The starting design is a 70-residue minibinder with three helices, and its target is a eukaryotic deoxycytidylate deaminase. When the two are modelled together, the binder settles into no reliable position on the target. All structures and binding outcomes described here come from a structure prediction model and have not been measured.

Target sequence: MICKKRDDYLEWPEYFMAVAFLSAQRSKDPNSQVGACIVNSEKKIVGIGYNGMPNGCSDDLLPWTRTADNKLNTKYPYVCHAELNAIMNKNSADVKGCSIYVALFPCNECAKLIIQAGIQEVIFMSDKYHDTPEMIAARRLFDLAGILYRKFKPKCSKIIIDFDSINSKPSQKPL

Starting design: GLEDLIEELTQSPEANARRAARFVKERVRLLAEEVARTDDQDDIDEYEYVREVSEPHLRRAKADADALAQ

In silico complex, binder last:
Amino acid sequence: MICKKRDDYLEWPEYFMAVAFLSAQRSKDPNSQVGACIVNSEKKIVGIGYNGMPNGCSDDLLPWTRTADNKLNTKYPYVCHAELNAIMNKNSADVKGCSIYVALFPCNECAKLIIQAGIQEVIFMSDKYHDTPEMIAARRLFDLAGILYRKFKPKCSKIIIDFDSINSKPSQKPL
Amino acid sequence: GLEDLIEELTQSPEANARRAARFVKERVRLLAEEVARTDDQDDIDEYEYVREVSEPHLRRAKADADALAQ
Repeated sequence: MICKKRDDYLEWPEYFMAVAFLSAQRSKDPNSQVGACIVNSEKKIVGIGYNGMPNGCSDDLLPWTRTADNKLNTKYPYVCHAELNAIMNKNSADVKGCSIYVALFPCNECAKLIIQAGIQEVIFMSDKYHDTPEMIAARRLFDLAGILYRKFKPKCSKIIIDFDSINSKPSQKPL
Repeated sequence: GLEDLIEELTQSPEANARRAARFVKERVRLLAEEVARTDDQDDIDEYEYVREVSEPHLRRAKADADALAQ
């Protein structure tokens, strides 16, 4: 019997979307944790981000609530979206020509950033808010700018990261 | 089909149409190479899906370019 490579490894699209989801786990937002993963044509990750308060703006001193009588007591005037943070924290000179993996279809503000950064493709898991004015505007902007957007089609609904898995019964050979 | 749209829009006078066509051309080329290398059904499925979504994308870019030429 010839030992073959395993069949259940993550394909590139699943891997990149999983990185976006994992990045979301860094978010301190109690209601909505979102991540983004920017990839170039050579399958290199060139930017990762999650939603959070701007650098230097203490997230203990700013509100996280979604609703309040005064909009200044909500998160919305202050919070940076994952897409903004991925673009601004890029580990490359620019992200021109790249693809961005996101869990949710970008809002109109993030669509403007994606276009101006030169990103050419958006891969999203869900467009569940597609009927909102923000998402309608985002689609219109992407269409006019010639940005390809497409839904991610997952093979599996879950990826499990089990840190205890490395402590399973040792094989005859380490690593 | 998609190849005809790519060829046409690569020569378009409109920058957005050229950019869209070049991006789709390169994306499809890389996916086709991966399919040829692996012969894996998952790679074939991805290739076919990207082609399927790219055709209406480029038709939209063409319609916009035609409208601007008027």

Each trial makes one mutation in the binder and is compared with the baseline, meaning the best design up to that point.

Trial 1 makes N16Y in helix 2, and predicted binding is weaker. A small amide gives way to a bulky aromatic ring, but neither version is placed reliably on the target, so contacts cannot explain the difference. The starting design remains the baseline.

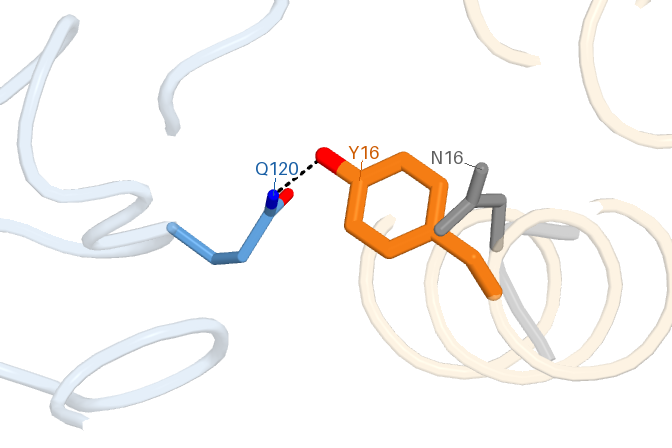
N16Y near target Q120, with the old binder laid onto the new pose, the old side chain in gray, the new one in orange and the target in blue. These views use one predicted model apiece and draw its polar contacts as dashes; only those that persist from model to model count as bonds in the text.

In trial 2, D42G in helix 3 outperforms the baseline in silico and is carried forward. The binder now takes up a defined position, with G42 grazing target E11 and K155. An aspartate here would bring a negative charge close to that of target E11, so relief of this repulsion is a plausible reason for the gain.

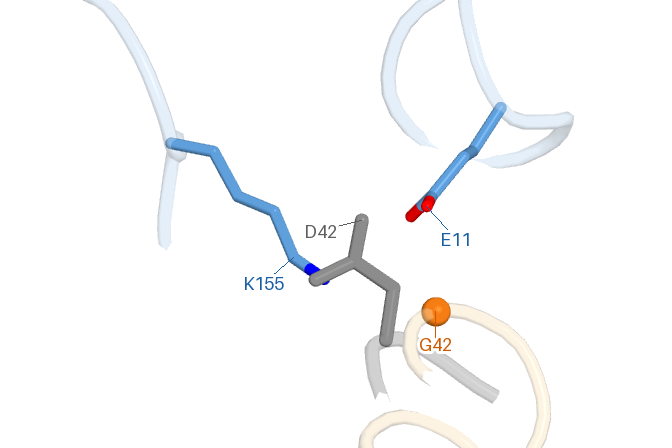
D42G with target E11 and K155.

Trial 3 tests D64I, late in helix 3, and computed binding is about the same. The aspartate only brushes target D143 and L144, whereas isoleucine rests against both. Elsewhere, binder R27 loses its packing against target E121, which may offset the added contact. The mutation is not kept.

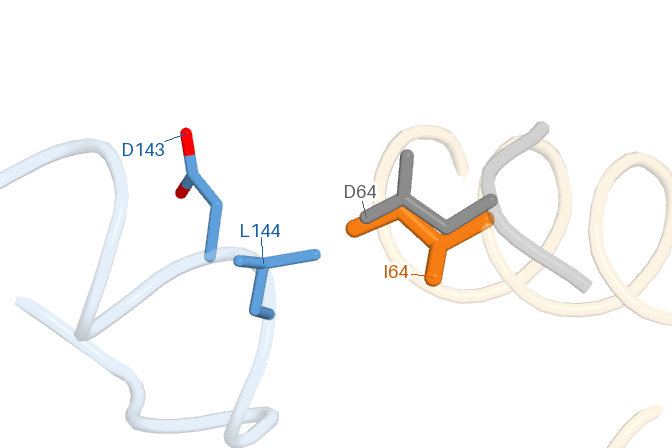
D64I beside target D143 and L144.

With R27K in helix 2, trial 4, computed binding goes up. Lysine retains the salt bridge to target E121, though not arginine's packing against it, and still lies near the positive charge of target R150. Binder R60 also gains packing against target D143. The smaller charged group may fit more easily between an acidic and a basic neighbour, although the contacts do not establish this. K27 joins G42 in the baseline.

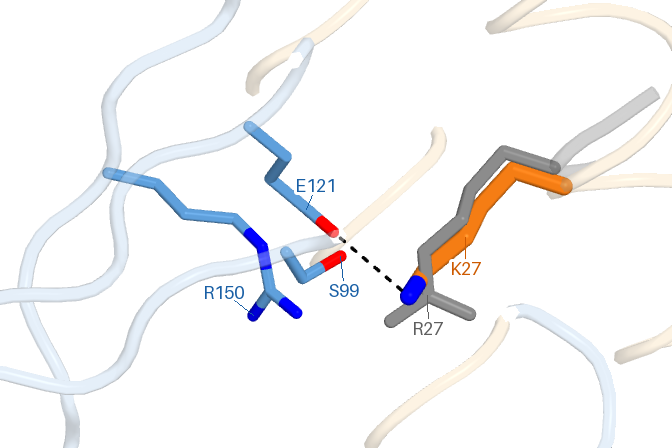
R27K with target S99, E121 and R150.

Trial 5 introduces F23M in helix 2, and the design is far less likely to bind, by the model. The phenylalanine ring lies against target Q120 and E121, and with methionine the binder no longer has a dependable placement. A broad, rigid ring probably provides a seating surface that a flexible chain cannot, even though both are hydrophobic. F23 stays.

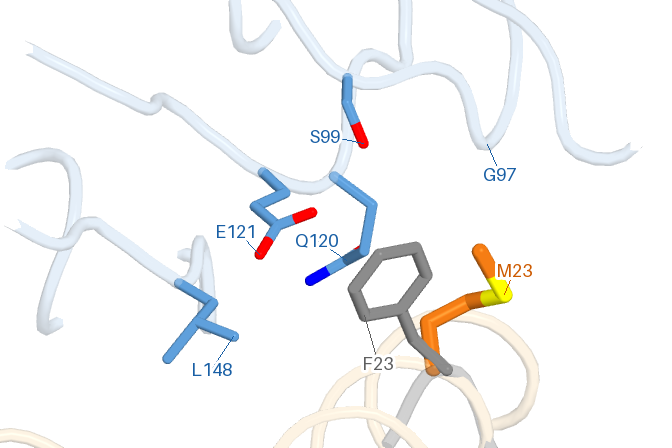
F23M among target G97, S99, Q120, E121 and L148.

G42N, in trial 6, leaves predicted binding essentially unchanged. Where glycine makes only slight contact, asparagine packs against target E11 and K155 and hydrogen bonds to both. Binder K27 gains packing with target E121, but binder E46 loses it with target P13, and binder D40 comes near the like charge of target E11. Since glycine and asparagine perform alike, the earlier gain probably reflects removal of the aspartate's charge. The baseline keeps G42.

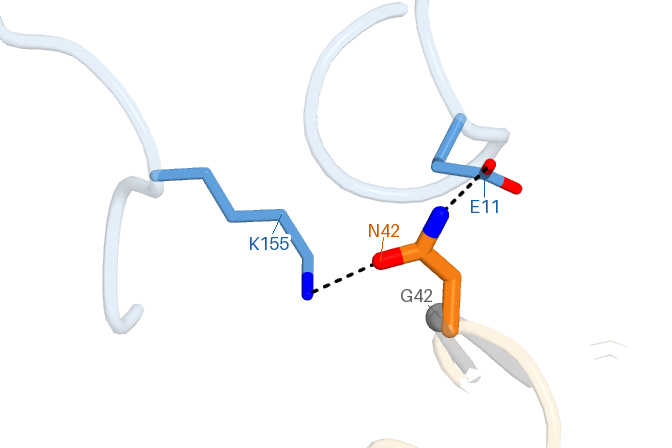
G42N with target E11 and K155.

Trial 7 makes R19Q in helix 2, which performs on a par with the baseline in silico. Glutamine lies against target Q120 as arginine does, and binder H57 adds a hydrogen bond to the backbone of target G146. The positive charge at position 19 therefore appears dispensable when another flexible, polar side chain maintains the contact. R19 is retained.

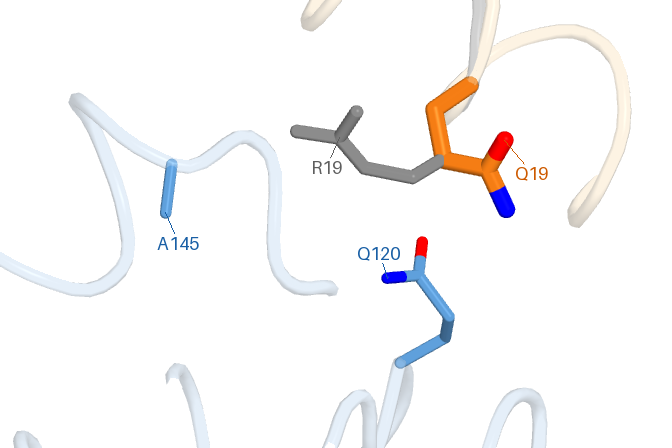
R19Q near target Q120 and A145.

In trial 8, R60K in helix 3 is about as likely to bind as the baseline, by the model. Both side chains pack against target D143 and form a salt bridge with it, which suggests that either long, basic residue suits this acidic partner. The mutation is not carried forward.

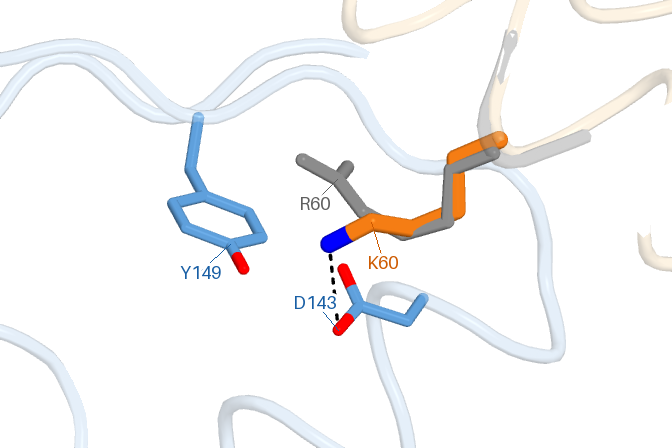
R60K with target D143 and Y149.

Trial 9 tests R19H, and computed binding goes down. Arginine's packing against target Q120 dwindles to a glancing contact. Histidine is polar, but its short, stiff ring probably cannot follow the target surface as arginine and glutamine do. The baseline is unchanged.

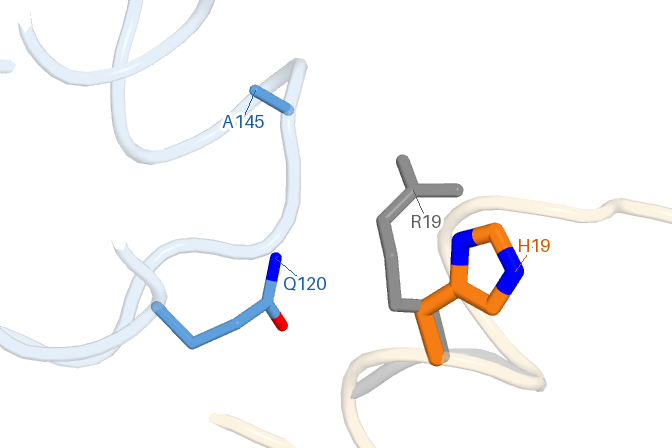
R19H near target Q120 and A145.

For S54E in helix 3, trial 10, predicted binding is much weaker. Serine only skims target L148, yet glutamate leaves the binder without a reliable position. A likely explanation is that there is little room here, so a longer, charged side chain either crowds the target or loses access to water. S54 is kept.

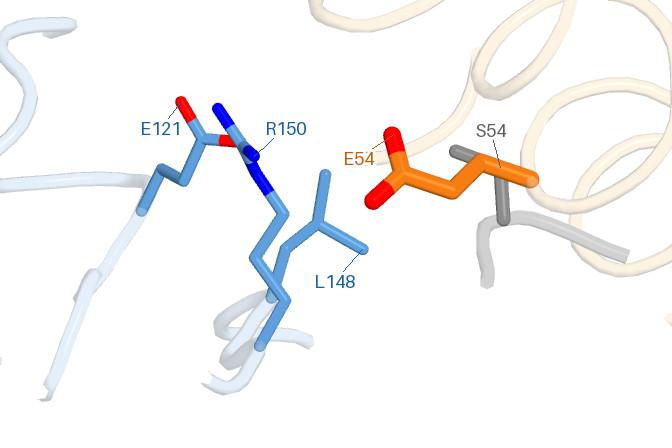
S54E with target E121, L148 and R150.

Trial 11 places D40P in the loop between helices 2 and 3, and it underperforms by a wide margin in silico. Aspartate forms a salt bridge with target K5 and a hydrogen bond to target Y9, while proline makes no lasting contact. Binder F23 and Y49 gain packing with target L148 and K151, respectively, and binder H57 gains a hydrogen bond to the backbone of target I147, but these do not compensate. Proline restricts the backbone and lacks an amide hydrogen, so it may distort the loop as well as removing contacts. The mutation is dropped.

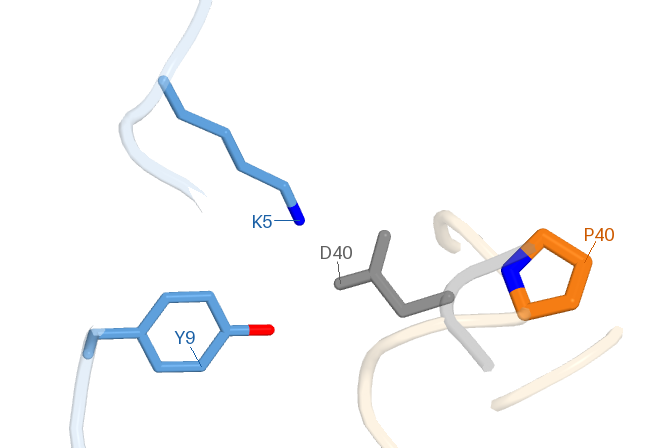
D40P with target K5 and Y9.

Trial 12 returns to D64I, now on the baseline containing K27, and predicted binding is stronger. A marginal contact with target D143 becomes packing against both D143 and L144, although binder R60 stops packing against target D143. Isoleucine offers a nonpolar surface to the leucine and removes an acid from beside another acid. The different result in trial 3 suggests that the benefit depends on position 27, the only difference between the two backgrounds. I64 enters the baseline.

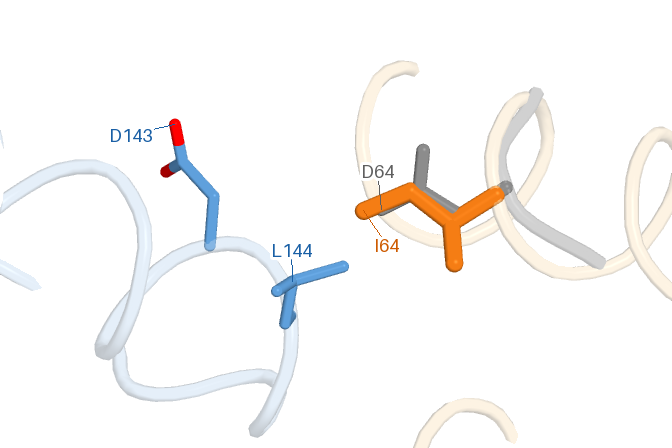
D64I beside target D143 and L144.

In trial 13, D43A in helix 3 makes the design more likely to bind, by the model. The aspartate sits close to the negative charge of target E11, which alanine just grazes. Because so little contact is added, the gain probably comes from removing repulsion, and it holds even though binder R37 now approaches the like charge of target K43. A43 is carried forward.

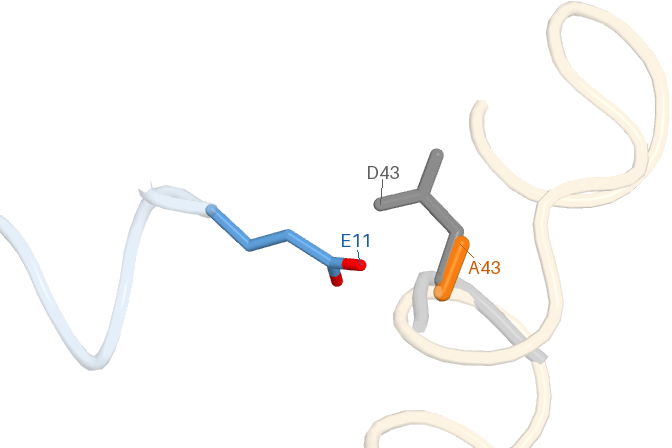
D43A next to target E11.

Trial 14 makes R19M, and computed binding goes down sharply. Arginine rests against target Q120, whereas the methionine variant cannot be placed with confidence. Methionine is long and flexible, so reach alone seems insufficient. Taken with the glutamine and histidine variants, this suggests that position 19 needs both flexibility and a polar tip. R19 remains.

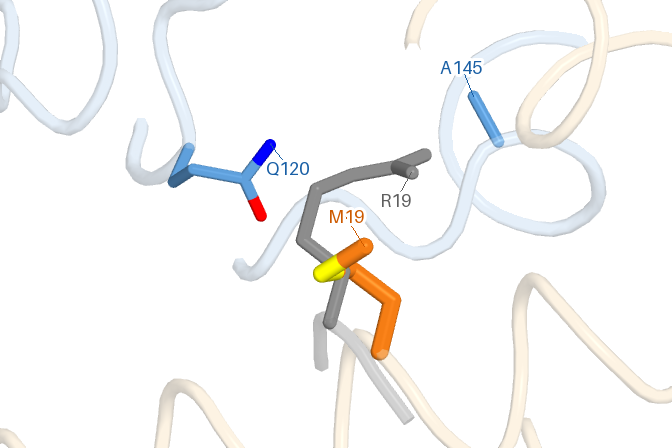
R19M near target Q120 and A145.

With D40T, trial 15, predicted binding holds roughly level. The hydrogen bond to target Y9 gives way to light contact with target Y9 and E11. That bond appears inessential on this baseline, which supports the inference that proline's cost comes largely from its effect on the loop backbone. The baseline keeps D40.

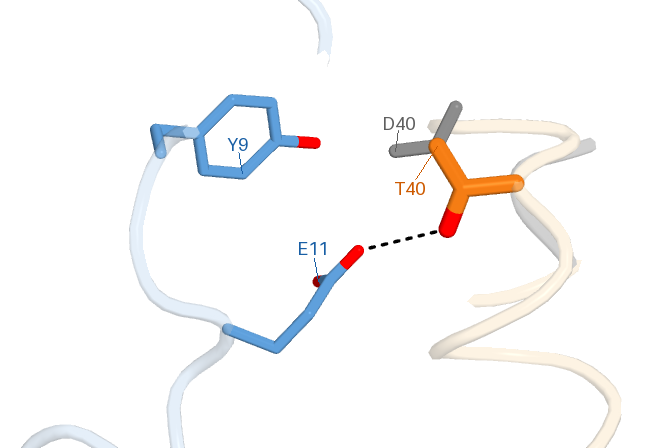
D40T with target Y9 and E11.

Trial 16 tests E3D in helix 1, and it roughly matches the baseline in silico. Neither acid makes a persistent contact with the target, so little effect is expected from shortening the side chain. Binder R37 is no longer close to target K43, without evident benefit. The mutation is not adopted.

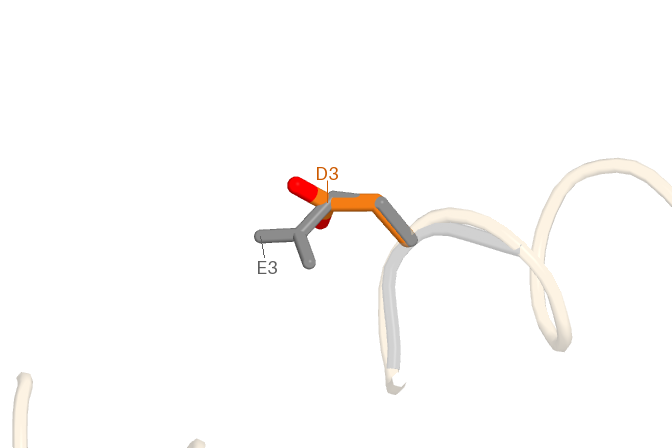
E3D, with no target residue near enough to be drawn.

In trial 17, D45E in helix 3 makes no appreciable difference to computed binding. The longer glutamate turns a faint contact with target K155 into a salt bridge. Pairing two flexible charged side chains often gains little, because both give up water and freedom of movement, and that may be the case here. D45 stays.

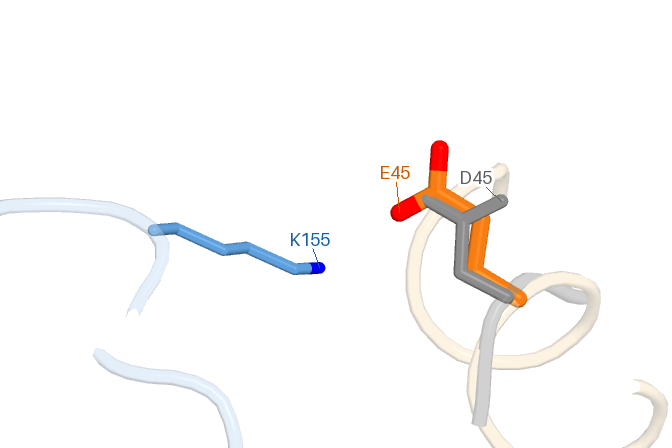
D45E next to target K155.

Trial 18 introduces N16M, which underperforms in silico and is not kept. Asparagine hydrogen bonds to the backbone of target L144 and packs against target A145. Methionine packs against target A145 and G146 but cannot make that bond, and binder I64 loses its packing with target L144. Elsewhere, binder K27 gains packing with target E121, binder H57 bonds to the backbone of target G146, and binder R37 moves clear of target K43. The losses around target L144 seem to outweigh these changes, and a preference for a small amide also fits the result for N16Y.

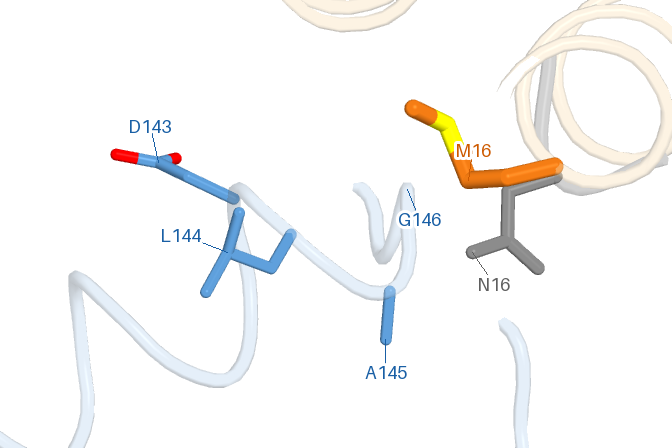
N16M with target D143, L144, A145 and G146.

The best design overall is the baseline established in trial 13, carrying R27K/D42G/D43A/D64I. Its predicted binding is far stronger than that of the starting design, and its interface is modelled with confidence.

Final design: GLEDLIEELTQSPEANARRAARFVKEKVRLLAEEVARTDDQGAIDEYEYVREVSEPHLRRAKAIADALAQ

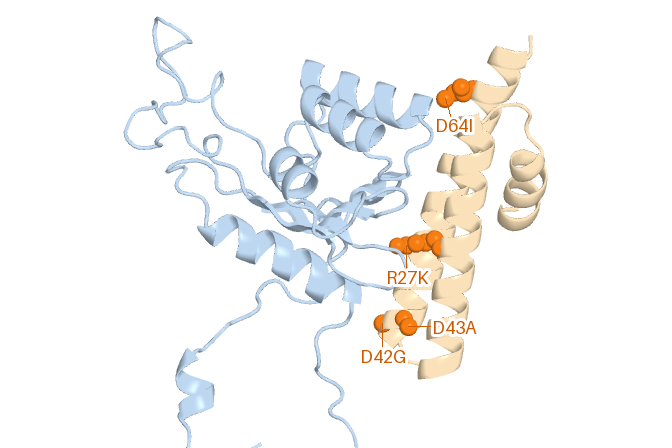
The whole final complex, with the target in pale blue, the binder in pale orange and the side chains that differ from the start as orange spheres.

Against this target, the predictions favor an interface carried by helices 2 and 3. On helix 2, they favor a small amide at position 16 to bond with the backbone of target L144, a flexible polar residue at 19 against target Q120, an aromatic ring at 23 over target Q120 and E121, and lysine at 27 to pair with target E121. On helix 3, arginine or lysine at 60 suits target D143, and isoleucine at 64 packs against target L144, with a benefit seen alongside K27. Near target E11, uncharged residues are preferred: glycine or asparagine at 42 and alanine at 43.

Other contacts complete the modelled interface, though no trial tests their side chains. Binder A20 meets target G146, and binder H57 lies along target G146 to L148. Binder E46, V50 and V53 gather around target R150, binder Y49 engages target K151 and K153, and binder E34 pairs with target K43.

The predictions most strongly disfavor methionine at binder positions 19 or 23, proline at 40 and glutamate at 54. They also disfavor tyrosine or methionine at 16, histidine at 19 and aspartate at 42 or 43. Extra hydrogen bonds or a salt bridge around target K155 bring no clear computed gain, so the predictions favor removing negative charge near target E11 while preserving the fit around target Q120 and L144.